Refining a nanobody against holo-[acyl-carrier-protein] synthase

A tyrosine on a β-strand marks the site where a 126-residue nanobody was modelled against holo-[acyl-carrier-protein] synthase from candidate division TM6 bacterium RIFCSPHIGHO2_12_FULL_32_22. All structures and binding effects here are model predictions, and experiments might show otherwise.

Target, possibly one domain of the protein: MQIKIGCDLVNIERFKKSLENGGNLFLEKIFSPEELKNRNKIESLAGLFAAKEATFKALDITTDNWLNIRILKQKSGKPYLILDSIDLNFEYSCDISISHDGIYALAFVTFLIRE

Starting nanobody: QVQLVESGGGLVQAGGSLRLSCAASGNISNILAMGWYRQTPGSQRELVATIPDMDNNEAGNTNYVDSVKGRFTISGDNAKNTVYLQMSSLKPEDTAVYYCNLLYTRRGYSGTYYYWGQGTQVTVSS

The two are predicted to dock like this:
């Protein structure tokens, strides 16, 4: 049994600037259509970006996996993680929390991996 | 305890059809996603299709690998905690062990849980 943890803090203004500079190409590289469907605010997108960064850190995987990590919402609004095309031949549990306040967005991701 | 029971695999001629099913049971509060992966000997397990949010018969957030688009359809039955994979226009390249997987929540616990079935063989003869 192994615990893996990742966190990331995103400056919302810096993220906004990256989005302005990269336009739709930036969005499509990082986010799937499902992830964008109900997230129109910059704080929410920054939080989603932070959550993907936190996941890369927790799993020690490269940032060319942006679209292989999808963060969707349960009916309650609570986020959850789907890992696509990542070789996970084991069972796990995962929890994720995303927050923003002021000029920062923050995400934490935890994994408990069995076997 | 969670259990996944896969069925519907077998031998079929190229161009034929099969329907896989996978029923989940046990300590499940909500099913967040179910999916199908496949694996050939010597290769990594490959995503075939996923269906997040099983509240409707055809989820708007389904995902397919490009090689099966237009030929395979994933669907769910929330009342039976069951996912289906309708496979049409089968090719020898589709020969693999097909695994069901489950992403779910448990009552009284935080977070989500990820679980694999034992697999079912699909063999497509040329």
């Amino acid at each position: 049994m192994q615990i893996k943890i990742g966190c990331d803090l995103v400056n919302i203004e810096r993220f906004k600037k990256s989005l302005e500079n990269g336009g739709n190409l930036f969005l499509e590289k990082i986010f799937s259509p499902e992830e964008l469907k109900n997230r129109n605010k910059i704080e929410s997108l920054a939080g989603l970006f932070a959550a993907k960064e936190a996941t890369f850190k927790a799993l020690d995987i490269t940032t060319d996996n942006w679209l292989n990590i999808r963060i969707l919402k349960q009916k309650s609004g609570k986020p959850y993680l789907i890992l696509d095309s990542i070789d996970l031949n084991f069972e796990y549990s995962c929890d994720i929390s995303i927050s923003h306040d002021g000029i920062y967005a923050l995400a934490f991701v935890t994994f408990l991996i069995r076997e | 305890q969670v259990q996944l029971v896969e069925s519907g695999g077998g031998l079929v001629q190229a161009g034929g059809s099969l329907r896989l099913s996978c029923a989940a049971s046990g300590n499940i509060s909500n099913i967040l996603a179910m999916g199908w992966y496949r694996q050939t000997p010597g290769s990594q397990r490959e995503l075939v299709a996923t269906i997040p949010d099983m509240d409707n018969n055809e989820a708007g957030n389904t995902n397919y690998v490009d090689s099966v688009k237009g030929r395979f359809t994933i669907s769910g039955d929330n009342a039976k905690n069951t996912v289906y994979l309708q496979m049409s226009s089968l090719k020898p390249e589709d020969t693999a062990v097909y695994y069901c997987n489950l992403l779910y929540t448990r009552r009284g616990y935080s977070g989500t849980y990820y679980y694999w079935g034992q697999g079912t063989q699909v063999t497509v003869s040329s």

Numbering runs sequentially along each chain, without an antibody scheme. Every substitution was made in the binder and compared with the baseline, the best design up to that round.

1. The first round combined L32→N + R106→F. In CDR1, L32 had rested against target Q74 and Y80, while R106 in CDR3 had no consistent partner. The pair was predicted to destabilize the complex greatly and was discarded. No reliable binding geometry emerged. Polar asparagine may replace leucine's packing poorly, but the two effects could not be separated.

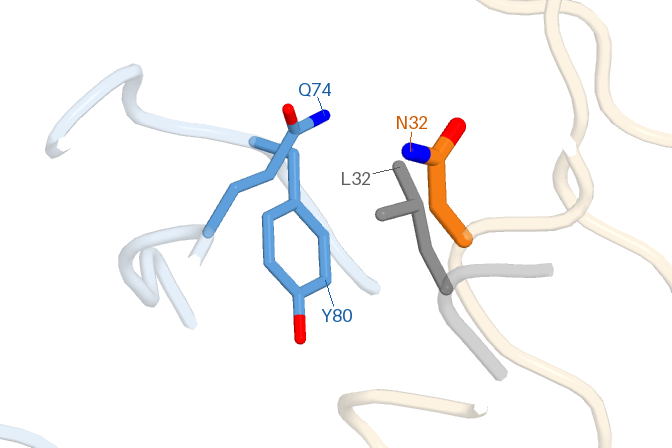
L32→N near target Q74 and Y80, with the old side chain gray, the new one orange and target residues blue. In every panel, a dashed line is a polar contact in that particular model; a bond that most other predictions lack is treated as absent in the text.

2. Y113→F removed the hydroxyl from a CDR3 ring lying against target S93. The modelled association seemed to hold, and the baseline stayed. Phenylalanine kept the contact, suggesting that the hydroxyl contributed little.

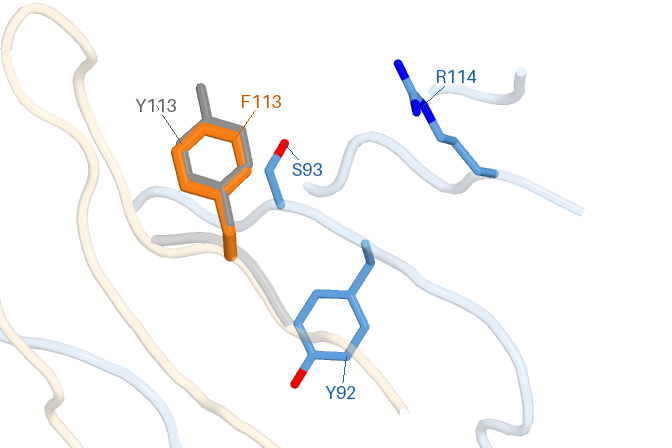
Y113→F beside target Y92, S93 and R114.

3. L32→Y put a phenol ring in place of the leucine touching target Q74 and Y80. Predicted binding weakened sharply, and leucine was retained. The binder could not be placed with confidence, perhaps because the ring was too bulky for that spot.

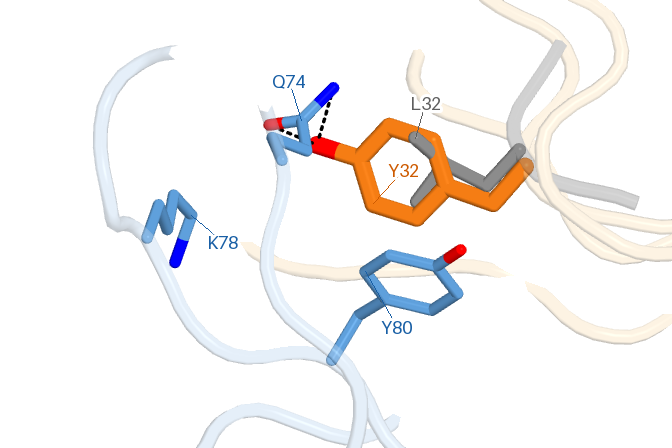
L32→Y beside target Q74, K78 and Y80.

4. S110→N replaced a CDR3 serine hydrogen-bonded to target K78 and D95. The computed stability of the complex was essentially unchanged, as was the baseline. Asparagine only grazed target D95, and the binder's G111 lost its backbone bond to that residue, while its W116 gained packing on target L88. The serine's bonds were apparently dispensable or compensated.

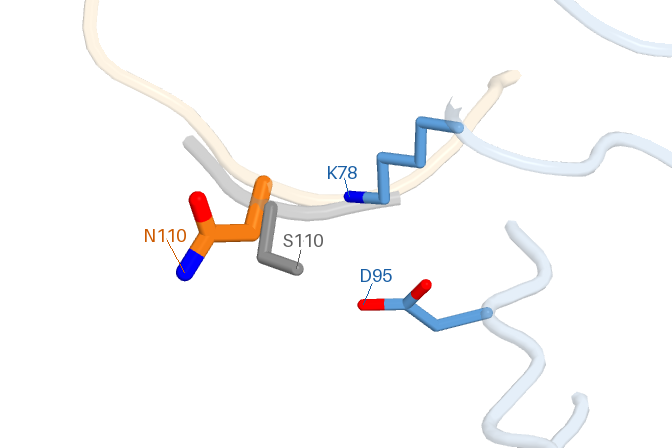
S110→N beside target K78 and D95.

5. T112→L altered a CDR3 residue that paired backbone to backbone with target C94 and also bonded to that backbone through its hydroxyl. The modelled association seemed to deteriorate severely, so threonine stayed. No dependable arrangement was found. Leucine lacks both the hydroxyl and the β-branching that favors an extended strand, and either loss could have undermined the pairing.

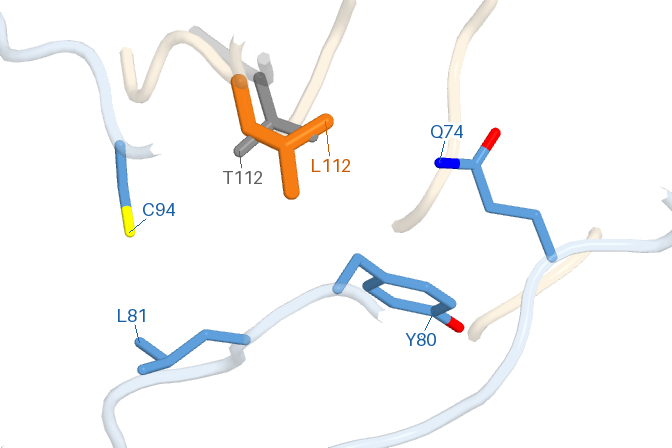
T112→L among target Q74, Y80, L81 and C94.

6. G111→I added a branched side chain to a CDR3 glycine whose backbone bonded to target D95. Predicted binding held steady, and the substitution was not adopted. Isoleucine leaned on target D95, while the binder's S110 lost its bond there and packed against target K78. Packing may have offset the lost hydrogen bonding.

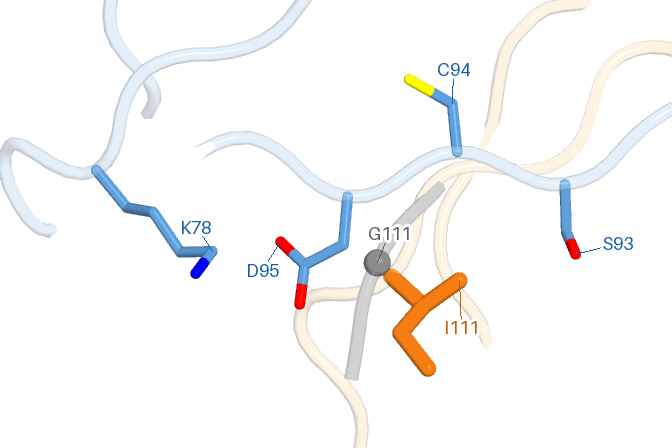
G111→I beside target K78, S93, C94 and D95.

7. L32→F exchanged the leucine against target Q74 and Y80 for a nonpolar ring. It was predicted to destabilize the complex greatly and was dropped. As with tyrosine, the binder's placement was uncertain, which pointed to the ring's size or shape as the difficulty, with or without a hydroxyl.

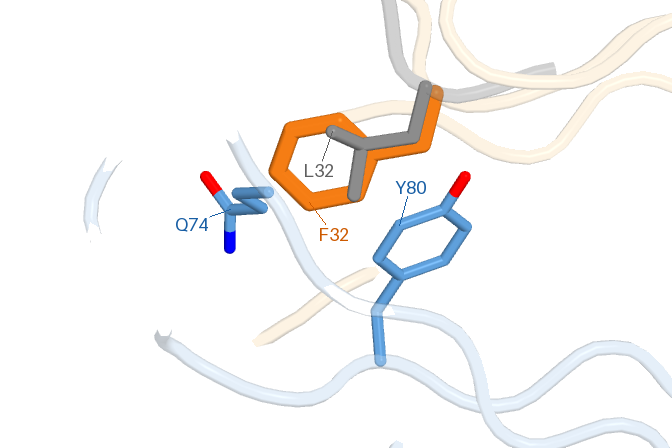
L32→F beside target Q74 and Y80.

8. Y113→I + Y114→M replaced adjacent CDR3 tyrosines. The first had touched target S93, and the second had packed on target Y92 and paired with its backbone. The modelled association seemed to improve, and this design became the baseline. I113 only brushed target Y92 and S93, whereas M114 kept the packing and pairing. Elsewhere, binder Y37 bonded to the backbone of target L83, binder Y109 packed on and bonded to target S93, and binder G111 lost its bond to target D95. Slimmer side chains may have let the binder settle closer, though neither substitution could be credited alone.

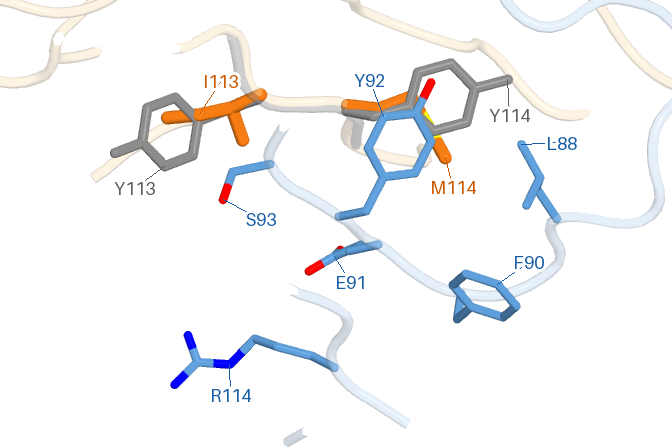
Y113→I + Y114→M near target L88, F90, E91, Y92, S93 and R114.

9. L32→M + M114→Y changed the leucine against target Q74 and Y80 and the methionine packed and paired with target Y92. Predicted binding weakened, and the baseline stood. Both positions kept their partners, and M32 even added a backbone bond to target Y80. The contacts did not explain the decline or show which substitution caused it.

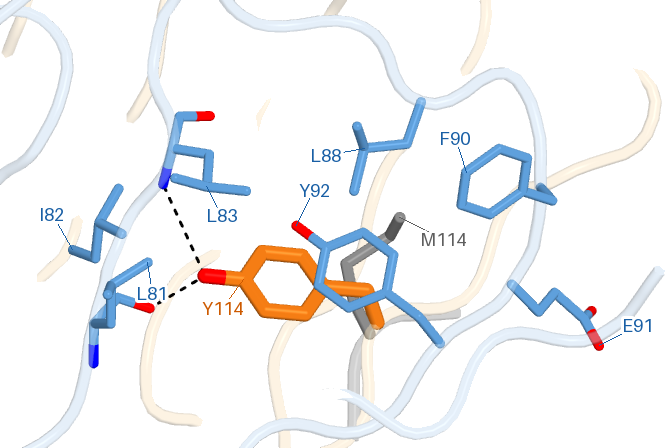
M114→Y among target L81, I82, L83, L88, F90, E91 and Y92.

10. Y115→I replaced the CDR3 ring lying on target E91. It was predicted to stabilize the complex and was carried forward. Isoleucine preserved that contact, while binder M114 reached target L88 and the backbone of framework W116 bonded to target E91. A compact, β-branched residue probably suited the extended chain and helped the pairing continue along the target strand.

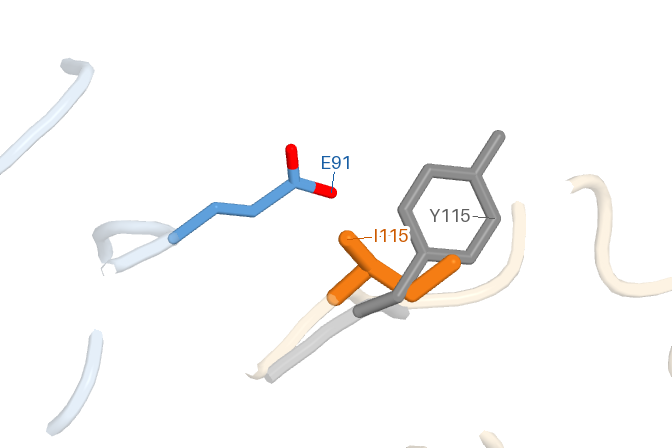
Y115→I beside target E91.

11. Y109→H put a smaller ring at a CDR3 position that rested on target S93. The modelled association seemed to hold, and tyrosine remained in the baseline. Histidine scarcely reached the serine, so close packing there appeared to matter little.

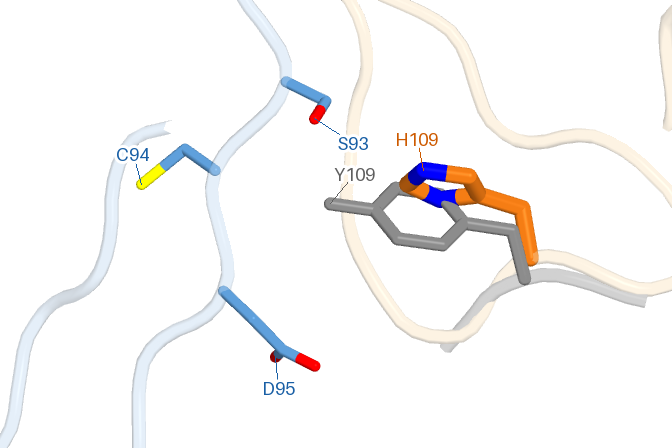
Y109→H beside target S93, C94 and D95.

12. L32→M + M114→N changed the leucine on target Q74 and Y80 and the methionine that touched target L88 and Y92 and paired with the latter. Predicted binding weakened, and the pair was set aside. M32 kept its partners and N114 held on to target Y92, but both N114 and binder W116 lacked packing on target L88. Asparagine was perhaps too short and polar for that patch. However, L32→M was shared with round 9 and could have contributed to both declines.

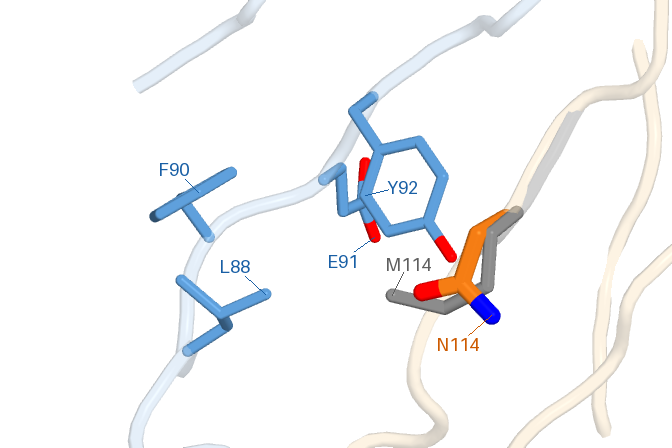
M114→N beside target L88, F90, E91 and Y92.

13. P52→W enlarged a CDR2 residue that had only skimmed target R70, L72 and I82. It was predicted to stabilize the complex and entered the baseline. Tryptophan packed against those residues and target E34, while framework L47 gained contact with target D84. The broad indole probably covered surface that proline had left open, including the nonpolar leucine and isoleucine.

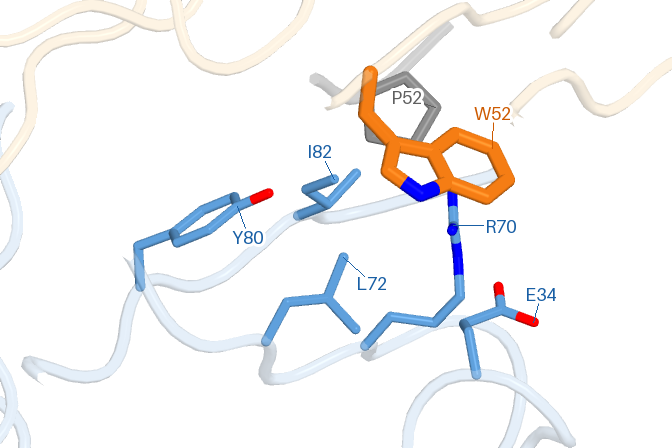
P52→W among target E34, R70, L72, Y80 and I82.

14. Y109→W + I115→V altered the residues resting on target S93 and E91, respectively. The modelled association seemed to hold, leaving the baseline in place. Tryptophan made only glancing contact with the serine, and valine still packed on the glutamate. Unless opposing effects cancelled, valine supplied much the same β-branched shape as isoleucine.

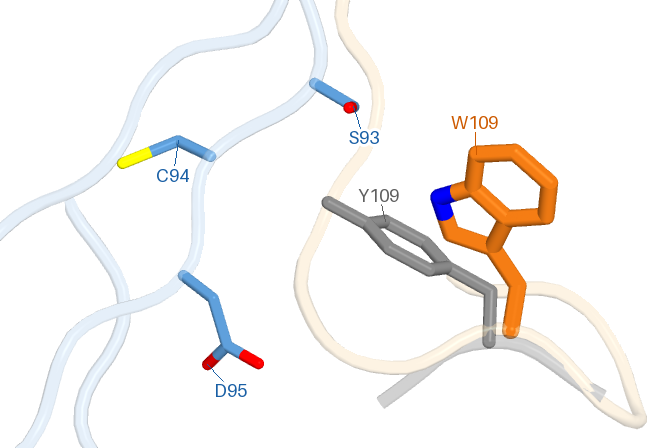
Y109→W beside target S93, C94 and D95.

15. L32→I + A33→G changed neighboring CDR1 residues, the leucine on target Q74 and Y80 and the alanine on target I82. Predicted binding weakened sharply, and both originals were kept. I32 touched only target Y80, and G33 had no stable partner. Binder Y37, L47 and W52 lost contact with target L83, D84 and E34, respectively, although binder G111 bonded to target D95 again and I113 packed on target S93. Altered branching, the missing methyl group or both may have shifted the binder.

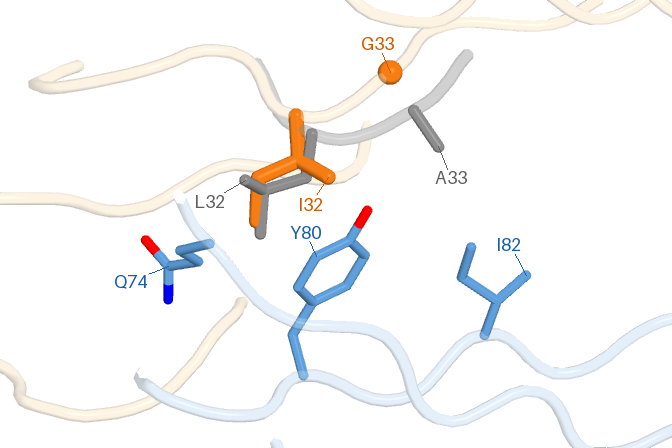
L32→I + A33→G beside target Q74, Y80 and I82.

16. S110→H replaced the serine bonded to target D95. The computed stability of the complex remained about the same, and serine stayed. Histidine packed on and hydrogen-bonded to target K78 and D95. These added contacts brought no evident gain, possibly because such charged partners are served equally well by water.

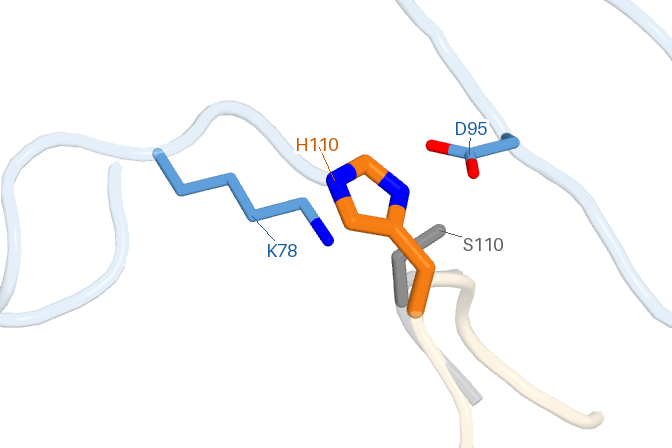
S110→H beside target K78 and D95.

17. L103→F introduced a ring at a CDR3 position packed against target Y80. The modelled association seemed to deteriorate, and leucine was retained. Phenylalanine lay against target I82 instead, suggesting that this contact was a poor exchange for the one with the tyrosine.

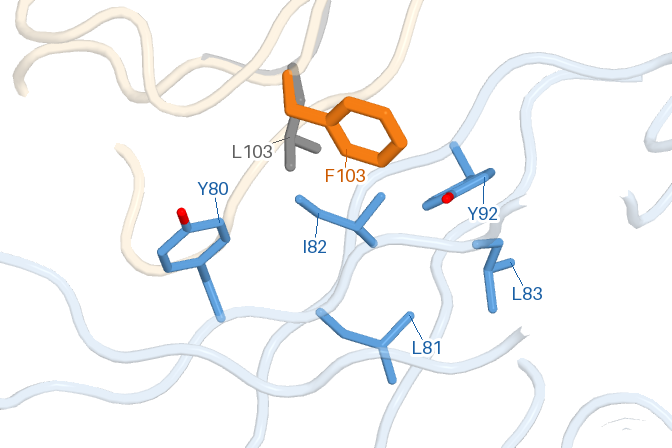
L103→F among target Y80, L81, I82, L83 and Y92.

The best design was that of round 13, carrying P52→W + Y113→I + Y114→M + Y115→I. Its predicted binding was far better than at the start, and its confidently modelled interface also included a salt bridge from binder D55 to target K75.

Final nanobody: QVQLVESGGGLVQAGGSLRLSCAASGNISNILAMGWYRQTPGSQRELVATIWDMDNNEAGNTNYVDSVKGRFTISGDNAKNTVYLQMSSLKPEDTAVYYCNLLYTRRGYSGTIMIWGQGTQVTVSS

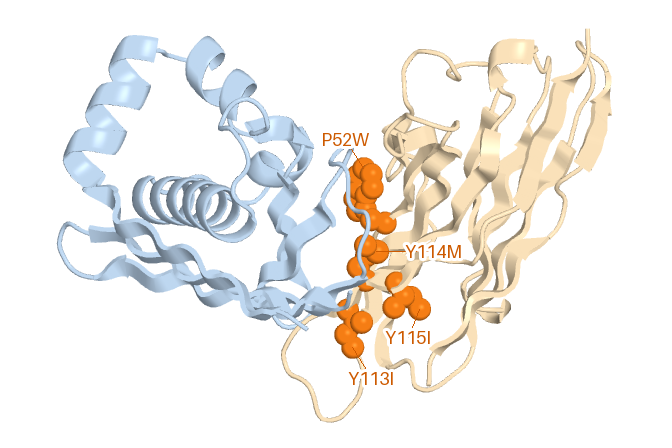
The whole final complex, with the target pale blue, the binder pale orange and side chains that differ from the start as orange spheres.

Against this target, the predictions favored backbone pairing along the strand from E91 to C94, together with well-fitted nonpolar packing around Y80 and I82. On the binder, that meant threonine at 112, a compact β-branched residue at 115 and, as a pair, isoleucine and methionine at 113 and 114. Leucines at 32 and 103 suited target Y80, alanine at 33 met target I82, and tryptophan at 52 covered the adjoining surface. Binder positions 109 to 111 accepted varied side chains without predicted gain. The models argued against rings at 32 or 103 and leucine at 112, and every design that gave up L32 was predicted to bind less well.